Tuning a minibinder against an Aquirufa phage tail protein

The target, a phage tail protein from Aquirufa or possibly one domain of it: MTEYPNPDYYFKVEYGKLEMSFLEINGLDATSNGTKASNIELRKGLCPNNSLFESLILSNFSRGLDKKIHVKTLKITLMNTNREAIRIWKCKDSYPITCNISNYETESGYCVIDRLIFVYTYLTRKL

The starting binder, 74 residues long: MKVILSDGEVVEVNSKEEFKRVIMEQIAKVKRENPGKPWKARLELLPDGSVKLTVIALPTEEELEEYMKARGLN

Here is the predicted structure of the unmutated complex.
Amino acid sequence: MTEYPNPDYYFKVEYGKLEMSFLEINGLDATSNGTKASNIELRKGLCPNNSLFESLILSNFSRGLDKKIHVKTLKITLMNTNREAIRIWKCKDSYPITCNISNYETESGYCVIDRLIFVYTYLTRKL
Amino acid sequence: MKVILSDGEVVEVNSKEEFKRVIMEQIAKVKRENPGKPWKARLELLPDGSVKLTVIALPTEEELEEYMKARGLN
């Protein structure tokens, strides 16, 4: 499998101990202080191999075992070519509801996440 | 917790270890039935806490090129 090209800009996504990178995001258009619950859709992402099953899938898609939804703040940072944070968003009370993964495990130790969708209750822009 | 598989079968899992095993078994099944092809998996969390698990094989790059060429979608 061919590795992703290094983009000029990317989204660093942090959720608990997870740190992932995505090239595309939808749902930030409510950044003008919207208060409605909405979805954040992340596409064309990479997740470290050691985080895929334990931190992403098993921790976040097994809530039926716990009978309790565990929410966390989702932090999204737009990074530029100098690896500087240009914009920072935080989504409160967030958890993922959809995850599409591919078998394109790279030699670099990352798995491809085609699509990851989080729900949240409140979005703010911090930068 | 209920896991709903691609064929509509419902599997009850009682631990994260069982959940992981079900996911890996579905991937292994798709790999056995579609040797040499890439695969994708989709997990969807349903309102009742169930998870829909879909695992599919994808065409190889060569197969996709042949399909696109035959339909004029290059």

The site combines a largely helical stretch of the target, including F53, E54, I57, L58, F61 and S62, with a strand running from Y95 to S102 and the loop beyond it. The binder lays its first helix against the helical stretch and pairs its third strand with the target's strand. All structures and binding outcomes here come from computer prediction, not from measurement. Each variant is built from and compared with the parent, the best design so far, and mutations always refer to the binder.

1. Problem: What does F19Y/E44P, in the first helix and third strand, do to the starting design? Solution: The modelled interface deteriorates sharply, and the variant has no reliable placement on the target. Binder F19 originally rests against target L58, F61 and S62, while E44 only grazes target I97 and T98. Tyrosine brings a hydroxyl to a mostly nonpolar patch and proline tends to disrupt strands, so either could be responsible.

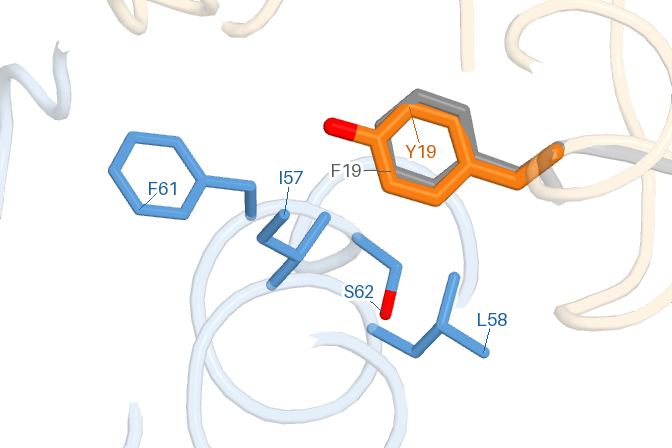
F19Y is overlaid on the parent's pose near target I57, L58, F61 and S62, with the old side chain gray, the new one orange and target residues blue. Throughout, dashed lines are the polar contacts of just the one model drawn; a bond that most other predictions lack is treated as absent in the text.

2. Problem: How does L45W/V51Y, in the third and fourth strands, fare? Solution: Predicted binding is far weaker, with no dependable bound structure. In the parent, L45 nestles among target F61, R63, Y95 and I97 and pairs its backbone with I97, while V51 also touches target F61. Two large rings may be more than this corner can hold.

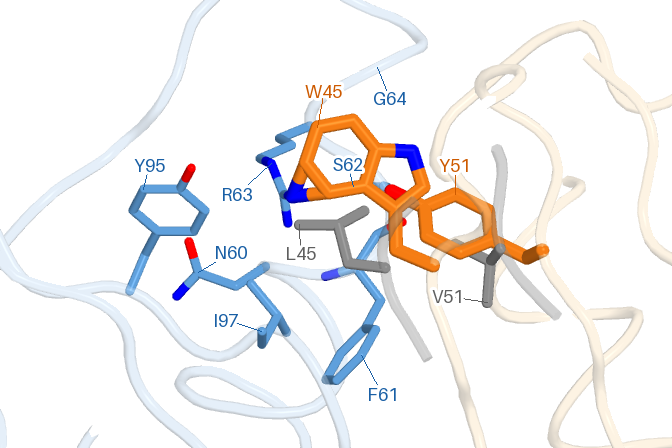
L45W/V51Y is shown with target F61, R63, Y95 and I97.

3. Problem: What follows from W39Y/R42K, both in the third strand? Solution: Predicted binding is essentially unchanged. Y39 keeps the backbone pairing with target N103 but gives up tryptophan's contacts with target I101 and S102. K42 touches target N100 as arginine does, without crowding the like-charged target R115. These changes may offset each other or simply matter little.

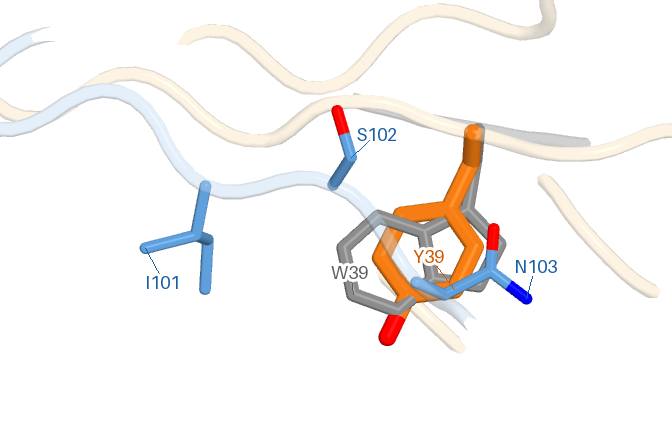
W39Y appears beside target I101, S102 and N103.

4. Problem: What is the effect of L43F/V51F, in the third and fourth strands? Solution: The modelled interface holds about level. F43 keeps the backbone bond to target C99 and the contact with target I57, and now reaches target F53, C99 and I101, though it leaves F61. F51 touches target F61 as valine does, while binder L45 loses side-chain contact with target I97. Packing seems redistributed without net benefit.

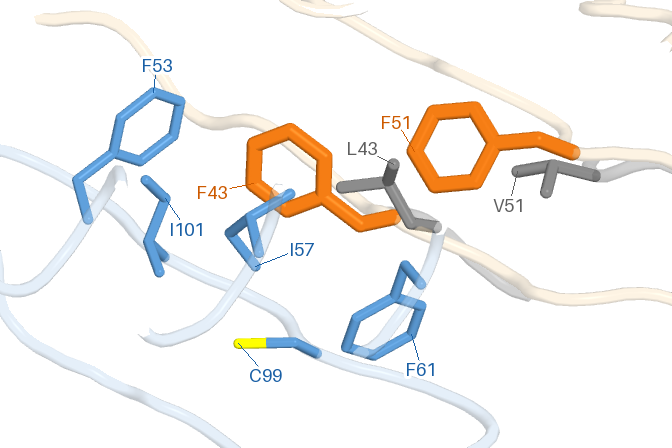
L43F/V51F is drawn with target F53, I57, F61, C99 and I101.

5. Problem: How does K20L/V51L, in the first helix and fourth strand, compare with the parent? Solution: Predicted binding is weaker. L20 still meets target L58 but cannot form lysine's salt bridge with target E54. L51 stays against target F61, yet binder L45 slips off that ring, and binder K16 and A41 lose contacts too. The missing charge pair and the shifted packing are both plausible causes.

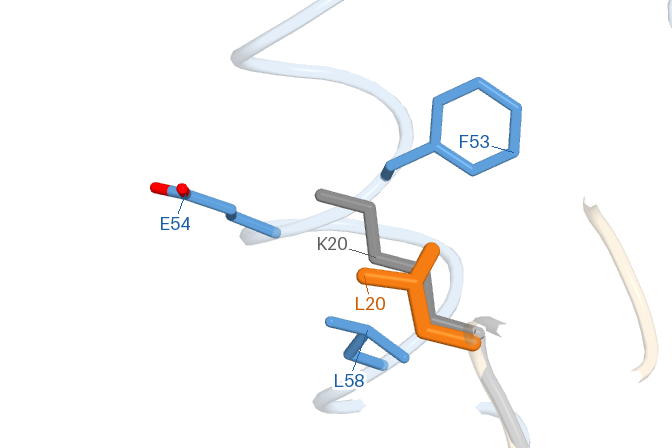
K20L is shown near target F53, E54 and L58.

6. Problem: What happens with F19S/L45Y, in the first helix and third strand? Solution: The modelled interface deteriorates greatly, leaving the binder's position uncertain. Both original side chains lean on target F61. Serine removes most of one nonpolar surface and tyrosine makes the other bulkier and more polar, which probably spoils the fit around that ring.

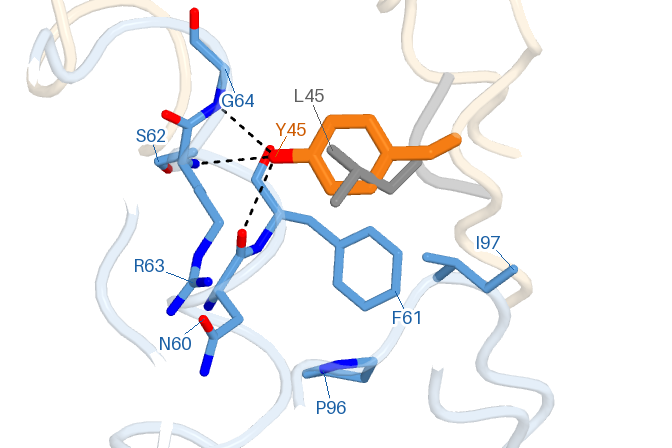
L45Y is shown among target F61, R63, P96 and I97.

7. Problem: Where does K16S/L43M, in the first helix and third strand, lead? Solution: To much weaker predicted binding. S16 only brushes target S62, which lysine rests against. M43 keeps target F61 and the backbone bond to C99 but loses target I57. Binder F19 and K20 also leave target L58, and binder A41 loses side-chain contact with target I101, suggesting a general loosening.

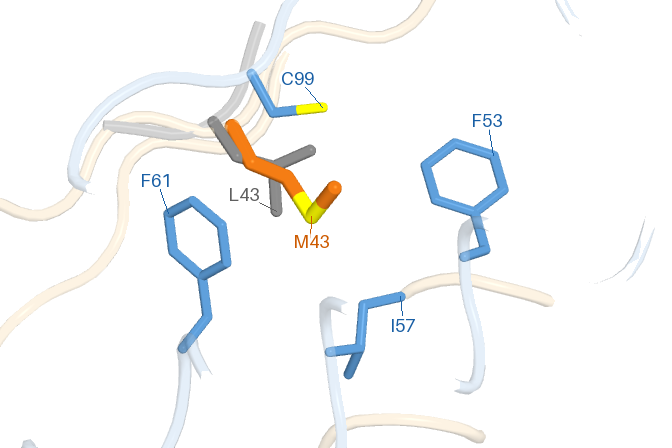
L43M appears with target F53, I57, F61 and C99.

8. Problem: What does K16Y/G49K, in the first helix and fourth strand, do? Solution: The modelled interface neither improves nor deteriorates appreciably. Y16 keeps target S62, adds target L65 and hydrogen-bonds to target D66. K49 lies against target G64 and I69, where glycine makes only a faint contact with G64. Extra contacts at this rim apparently add little.

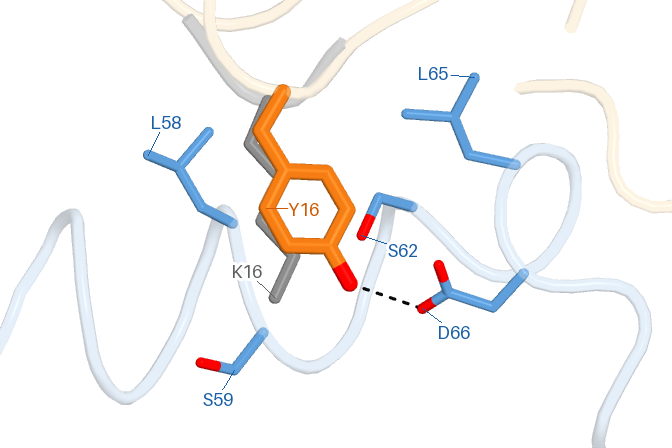
K16Y is drawn near target L58, S62, L65 and D66.

9. Problem: What comes of W39D/L43F, both in the third strand? Solution: The modelled interface improves, and this variant becomes the parent. D39 sheds tryptophan's packing but retains the hydrogen bonds with target N103. F43 keeps target I57, F61 and the backbone bond to C99 while adding I101. Binder M24 and I27 now reach target Y104. The ring may fill the nonpolar space better as the smaller aspartate lets the helix settle, but L43F brings no gain in variant 4, so the credit belongs to the pair.

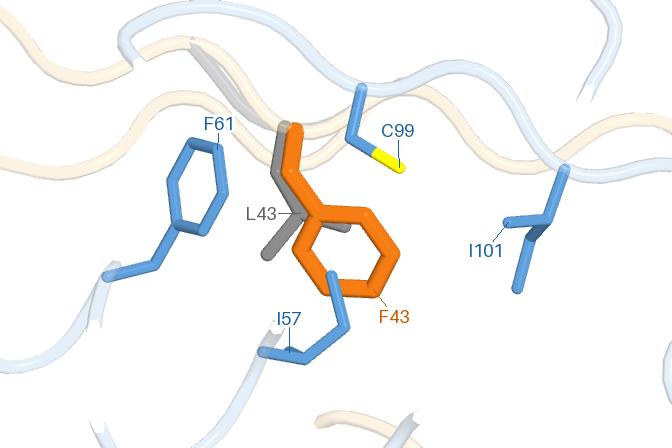
L43F is shown with target I57, F61, C99 and I101.

10. Problem: How does the new parent respond to K20F/A41L, in the first helix and third strand? Solution: Predicted binding stays about the same. In this parent K20 touches target L58 without a steady salt bridge, and F20 keeps L58 while adding target F53. L41 preserves the backbone pairing with target I101 but loses alanine's packing there. Gain and loss may cancel.

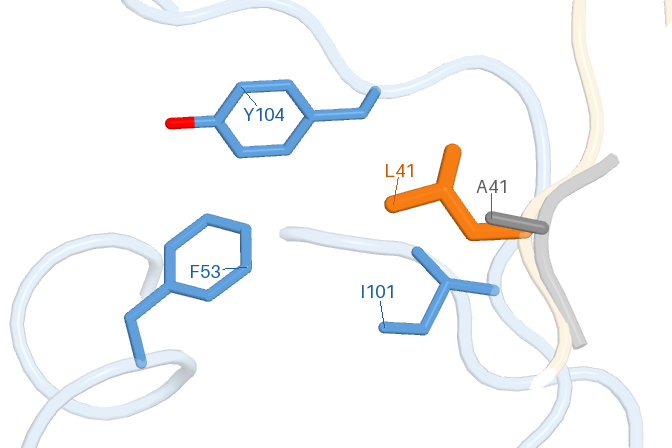
A41L appears near target F53, I101 and Y104.

11. Problem: What is the result of K20Y/K31N, both in the first helix? Solution: Predicted binding becomes far weaker. Y20 touches target L58 just as lysine does. K31 hydrogen-bonds to the backbone of target Y104, whereas the shorter N31 makes no lasting contact. Since an aromatic ring at 20 is tolerated in variant 10, this lost bond is the likelier cause, though tyrosine's hydroxyl could contribute.

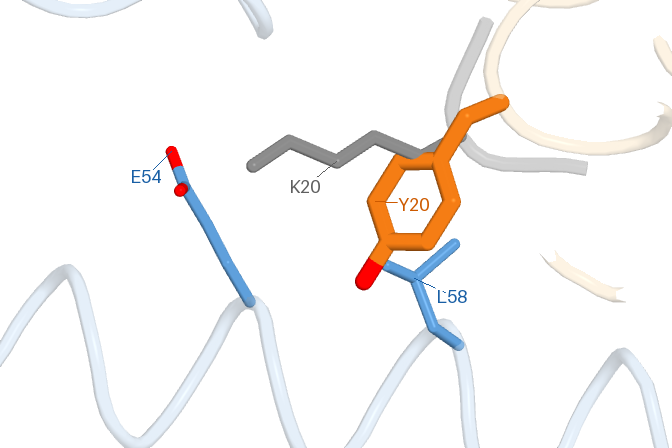
K20Y is drawn beside target E54 and L58.

12. Problem: How does D39S/L45V, within the third strand, turn out? Solution: The modelled interface deteriorates markedly. Both positions keep their backbone pairing, but S39 lacks aspartate's additional hydrogen bond with target N103. V45 loses target Y95 and I97 while picking up R63, and binder V51 leaves target F61. A new salt bridge from binder K31 to target E105 does not compensate. Valine may be too short to fill leucine's place.

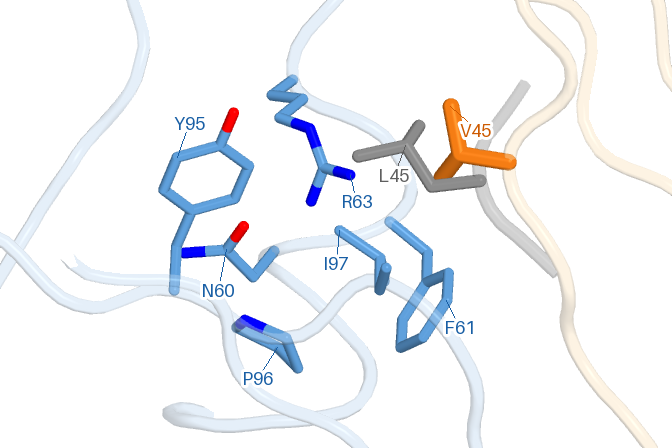
L45V is shown among target F61, R63, Y95 and I97.

13. Problem: What does F43Y/L45E, also in the third strand, bring? Solution: Predicted binding is much weaker, and no trustworthy complex emerges. The parent's F43 and L45 cover a largely nonpolar surface including target I57, F61, I97 and I101. Burying a hydroxyl and a negative charge there is probably costly, though their shares cannot be separated.

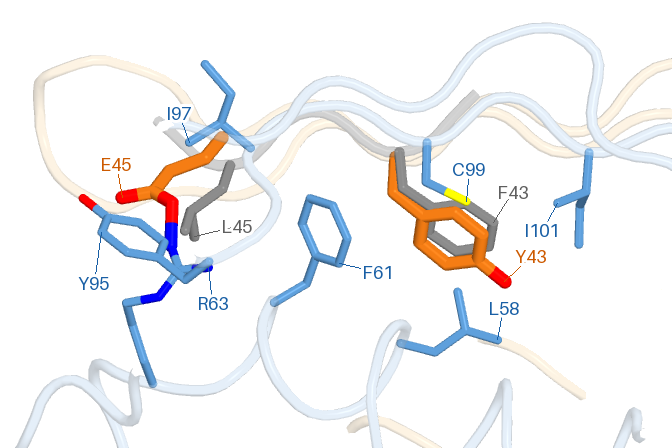
F43Y/L45E appears with target F61, Y95, I97 and I101.

14. Problem: What happens with K31H/L45I, in the first helix and third strand? Solution: The modelled interface deteriorates substantially. H31 loses the hydrogen bond to the backbone of target Y104, and binder M24 also leaves that residue. I45 keeps target F61 and I97 but trades Y95 for R63. Other contacts shuffle, including a new salt bridge from binder K16 to target D66. Lysine's reach, leucine's exact shape or both may be needed.

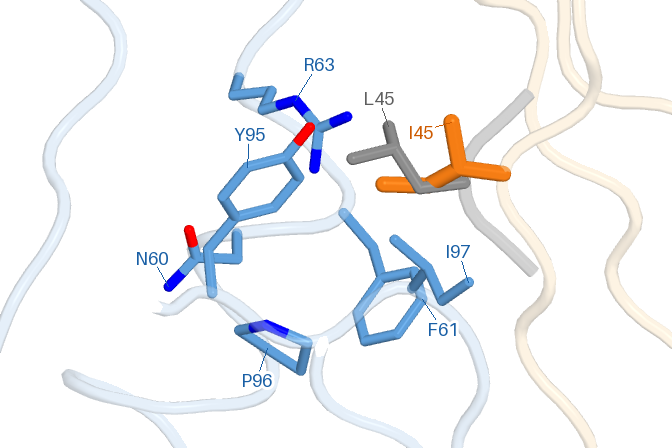
L45I is drawn with target F61, R63, Y95 and I97.

15. Problem: How does N14A/K16Y, in a loop and the adjoining first helix, compare? Solution: Predicted binding is weaker. Position 14 only skims target L65, before and after. Y16 replaces lysine's contact with target L58 with glancing ones at L58, S62 and L65, and the hydrogen bond to target D66 seen in variant 8 is absent. Tyrosine's fit here seems to depend on the rest of the binder.

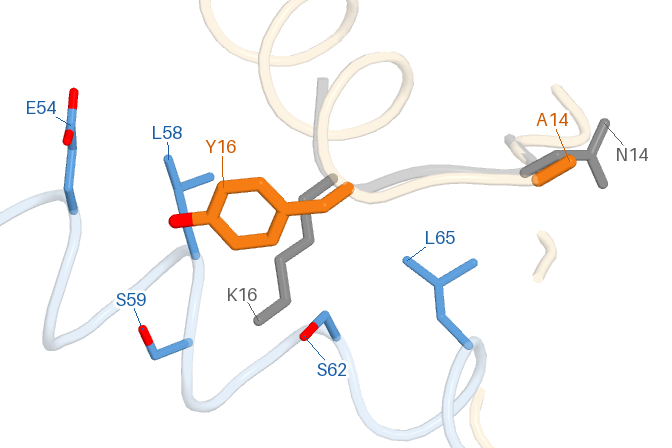
N14A/K16Y is shown near target L58, S62 and L65.

16. Problem: What is the effect of K52R/P59D, in the fourth strand and a loop? Solution: Predicted binding is stronger, and this variant takes over as parent. Neither position contacts the target steadily, before or after. Elsewhere, binder K40 gains a hydrogen bond to target S102, and the backbones of binder L73 and N74 bond to target N100 and R115, respectively. Replacing proline might free the binder's tail to settle, but the mutated residues' own contacts do not explain the gain.

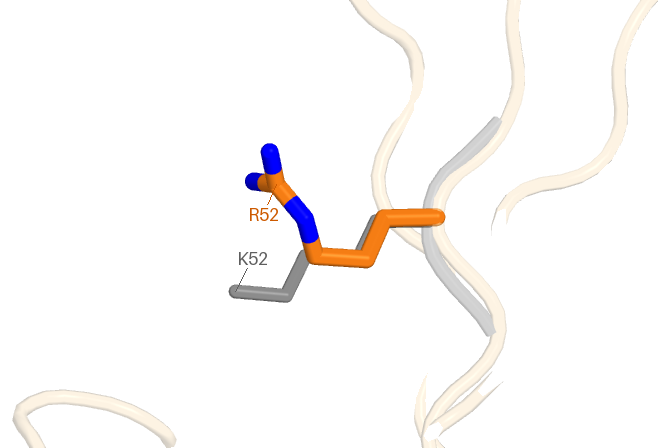
K52R is shown with no target residue close enough to draw.

17. Problem: What does K16A/L46F, in the first helix and third strand, do to this parent? Solution: The modelled interface deteriorates severely, with no convincing docked arrangement. The parent's K16 lies along target L58 and S62, which alanine is probably too short to cover, echoing the serine of variant 7. L46 has no lasting target contact, although a ring there could disturb the binder itself.

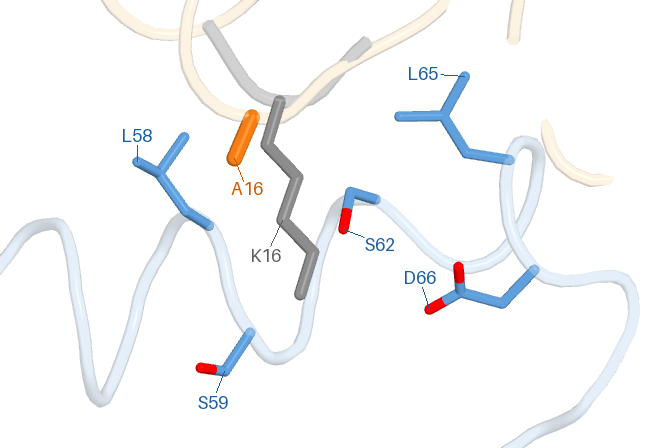
K16A is overlaid on the parent's pose near target L58, S62, L65 and D66.

18. Problem: How does K40V/L46E, both in the third strand, fare? Solution: Predicted binding is weaker. V40 touches target N100 and S102 but forfeits lysine's hydrogen bond to S102 and salt bridge with target D114. The bonds from binder L73 and N74 also disappear. Position 46 remains off the interface, so the lost polar network is the likelier explanation.

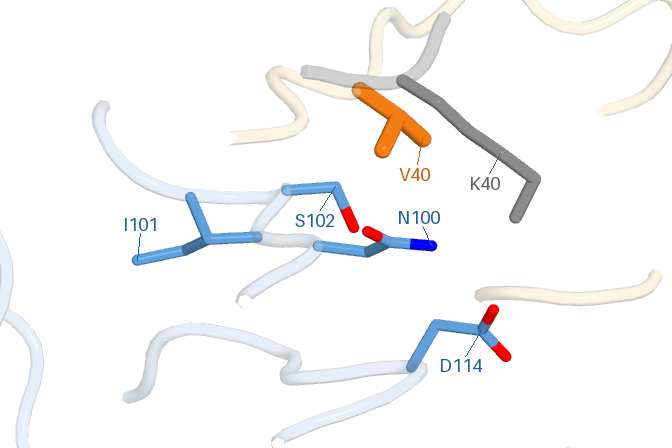
K40V is drawn with target N100, I101, S102 and D114.

The best design overall is variant 16, carrying W39D/L43F/K52R/P59D, with a confidently modelled interface and far stronger predicted binding than the start: MKVILSDGEVVEVNSKEEFKRVIMEQIAKVKRENPGKPDKARFELLPDGSVRLTVIALDTEEELEEYMKARGLN

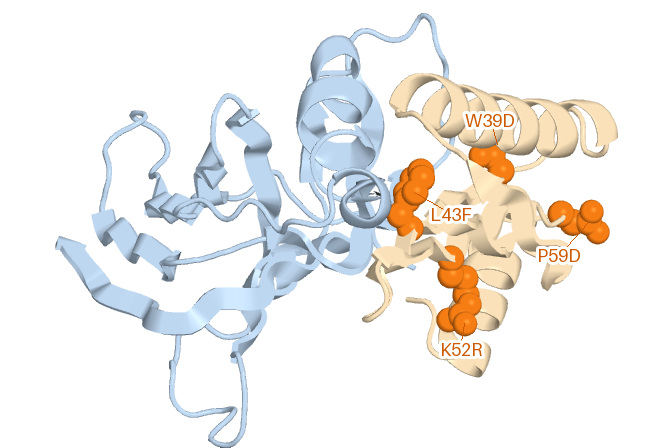
The whole final complex shows the target in pale blue and the binder in pale orange, with side chains that differ from the start as orange spheres.

What does this target want from a binder? Every variant pairs two mutations, so preferences at single positions are inferences. The predictions favor a strand whose backbone at binder positions 39, 41, 43 and 45 pairs with target N103, I101, C99 and I97. Beside it they favor a nonpolar core around target I57, L58 and F61, built from binder F19, F43, L45 and V51, with binder I23, M24 and I27 extending it to target F53 and Y104. Leucine looks especially important at 45, where every variant with a replacement has far weaker predicted binding.

Around that core, the predictions favor aspartate at binder 39 together with F43, and long lysines: K16 along target L58 and S62, K31 reaching the backbone of target Y104, and K40 meeting target S102 and D114. Binder K20 pairs with target E54, though phenylalanine is tolerated there alongside A41L. R52 and D59 are worth keeping together despite lying off the interface. The modelled results argue against hydroxyls or charges in the core, proline in the pairing strand, and short side chains at 16, 31 or 40.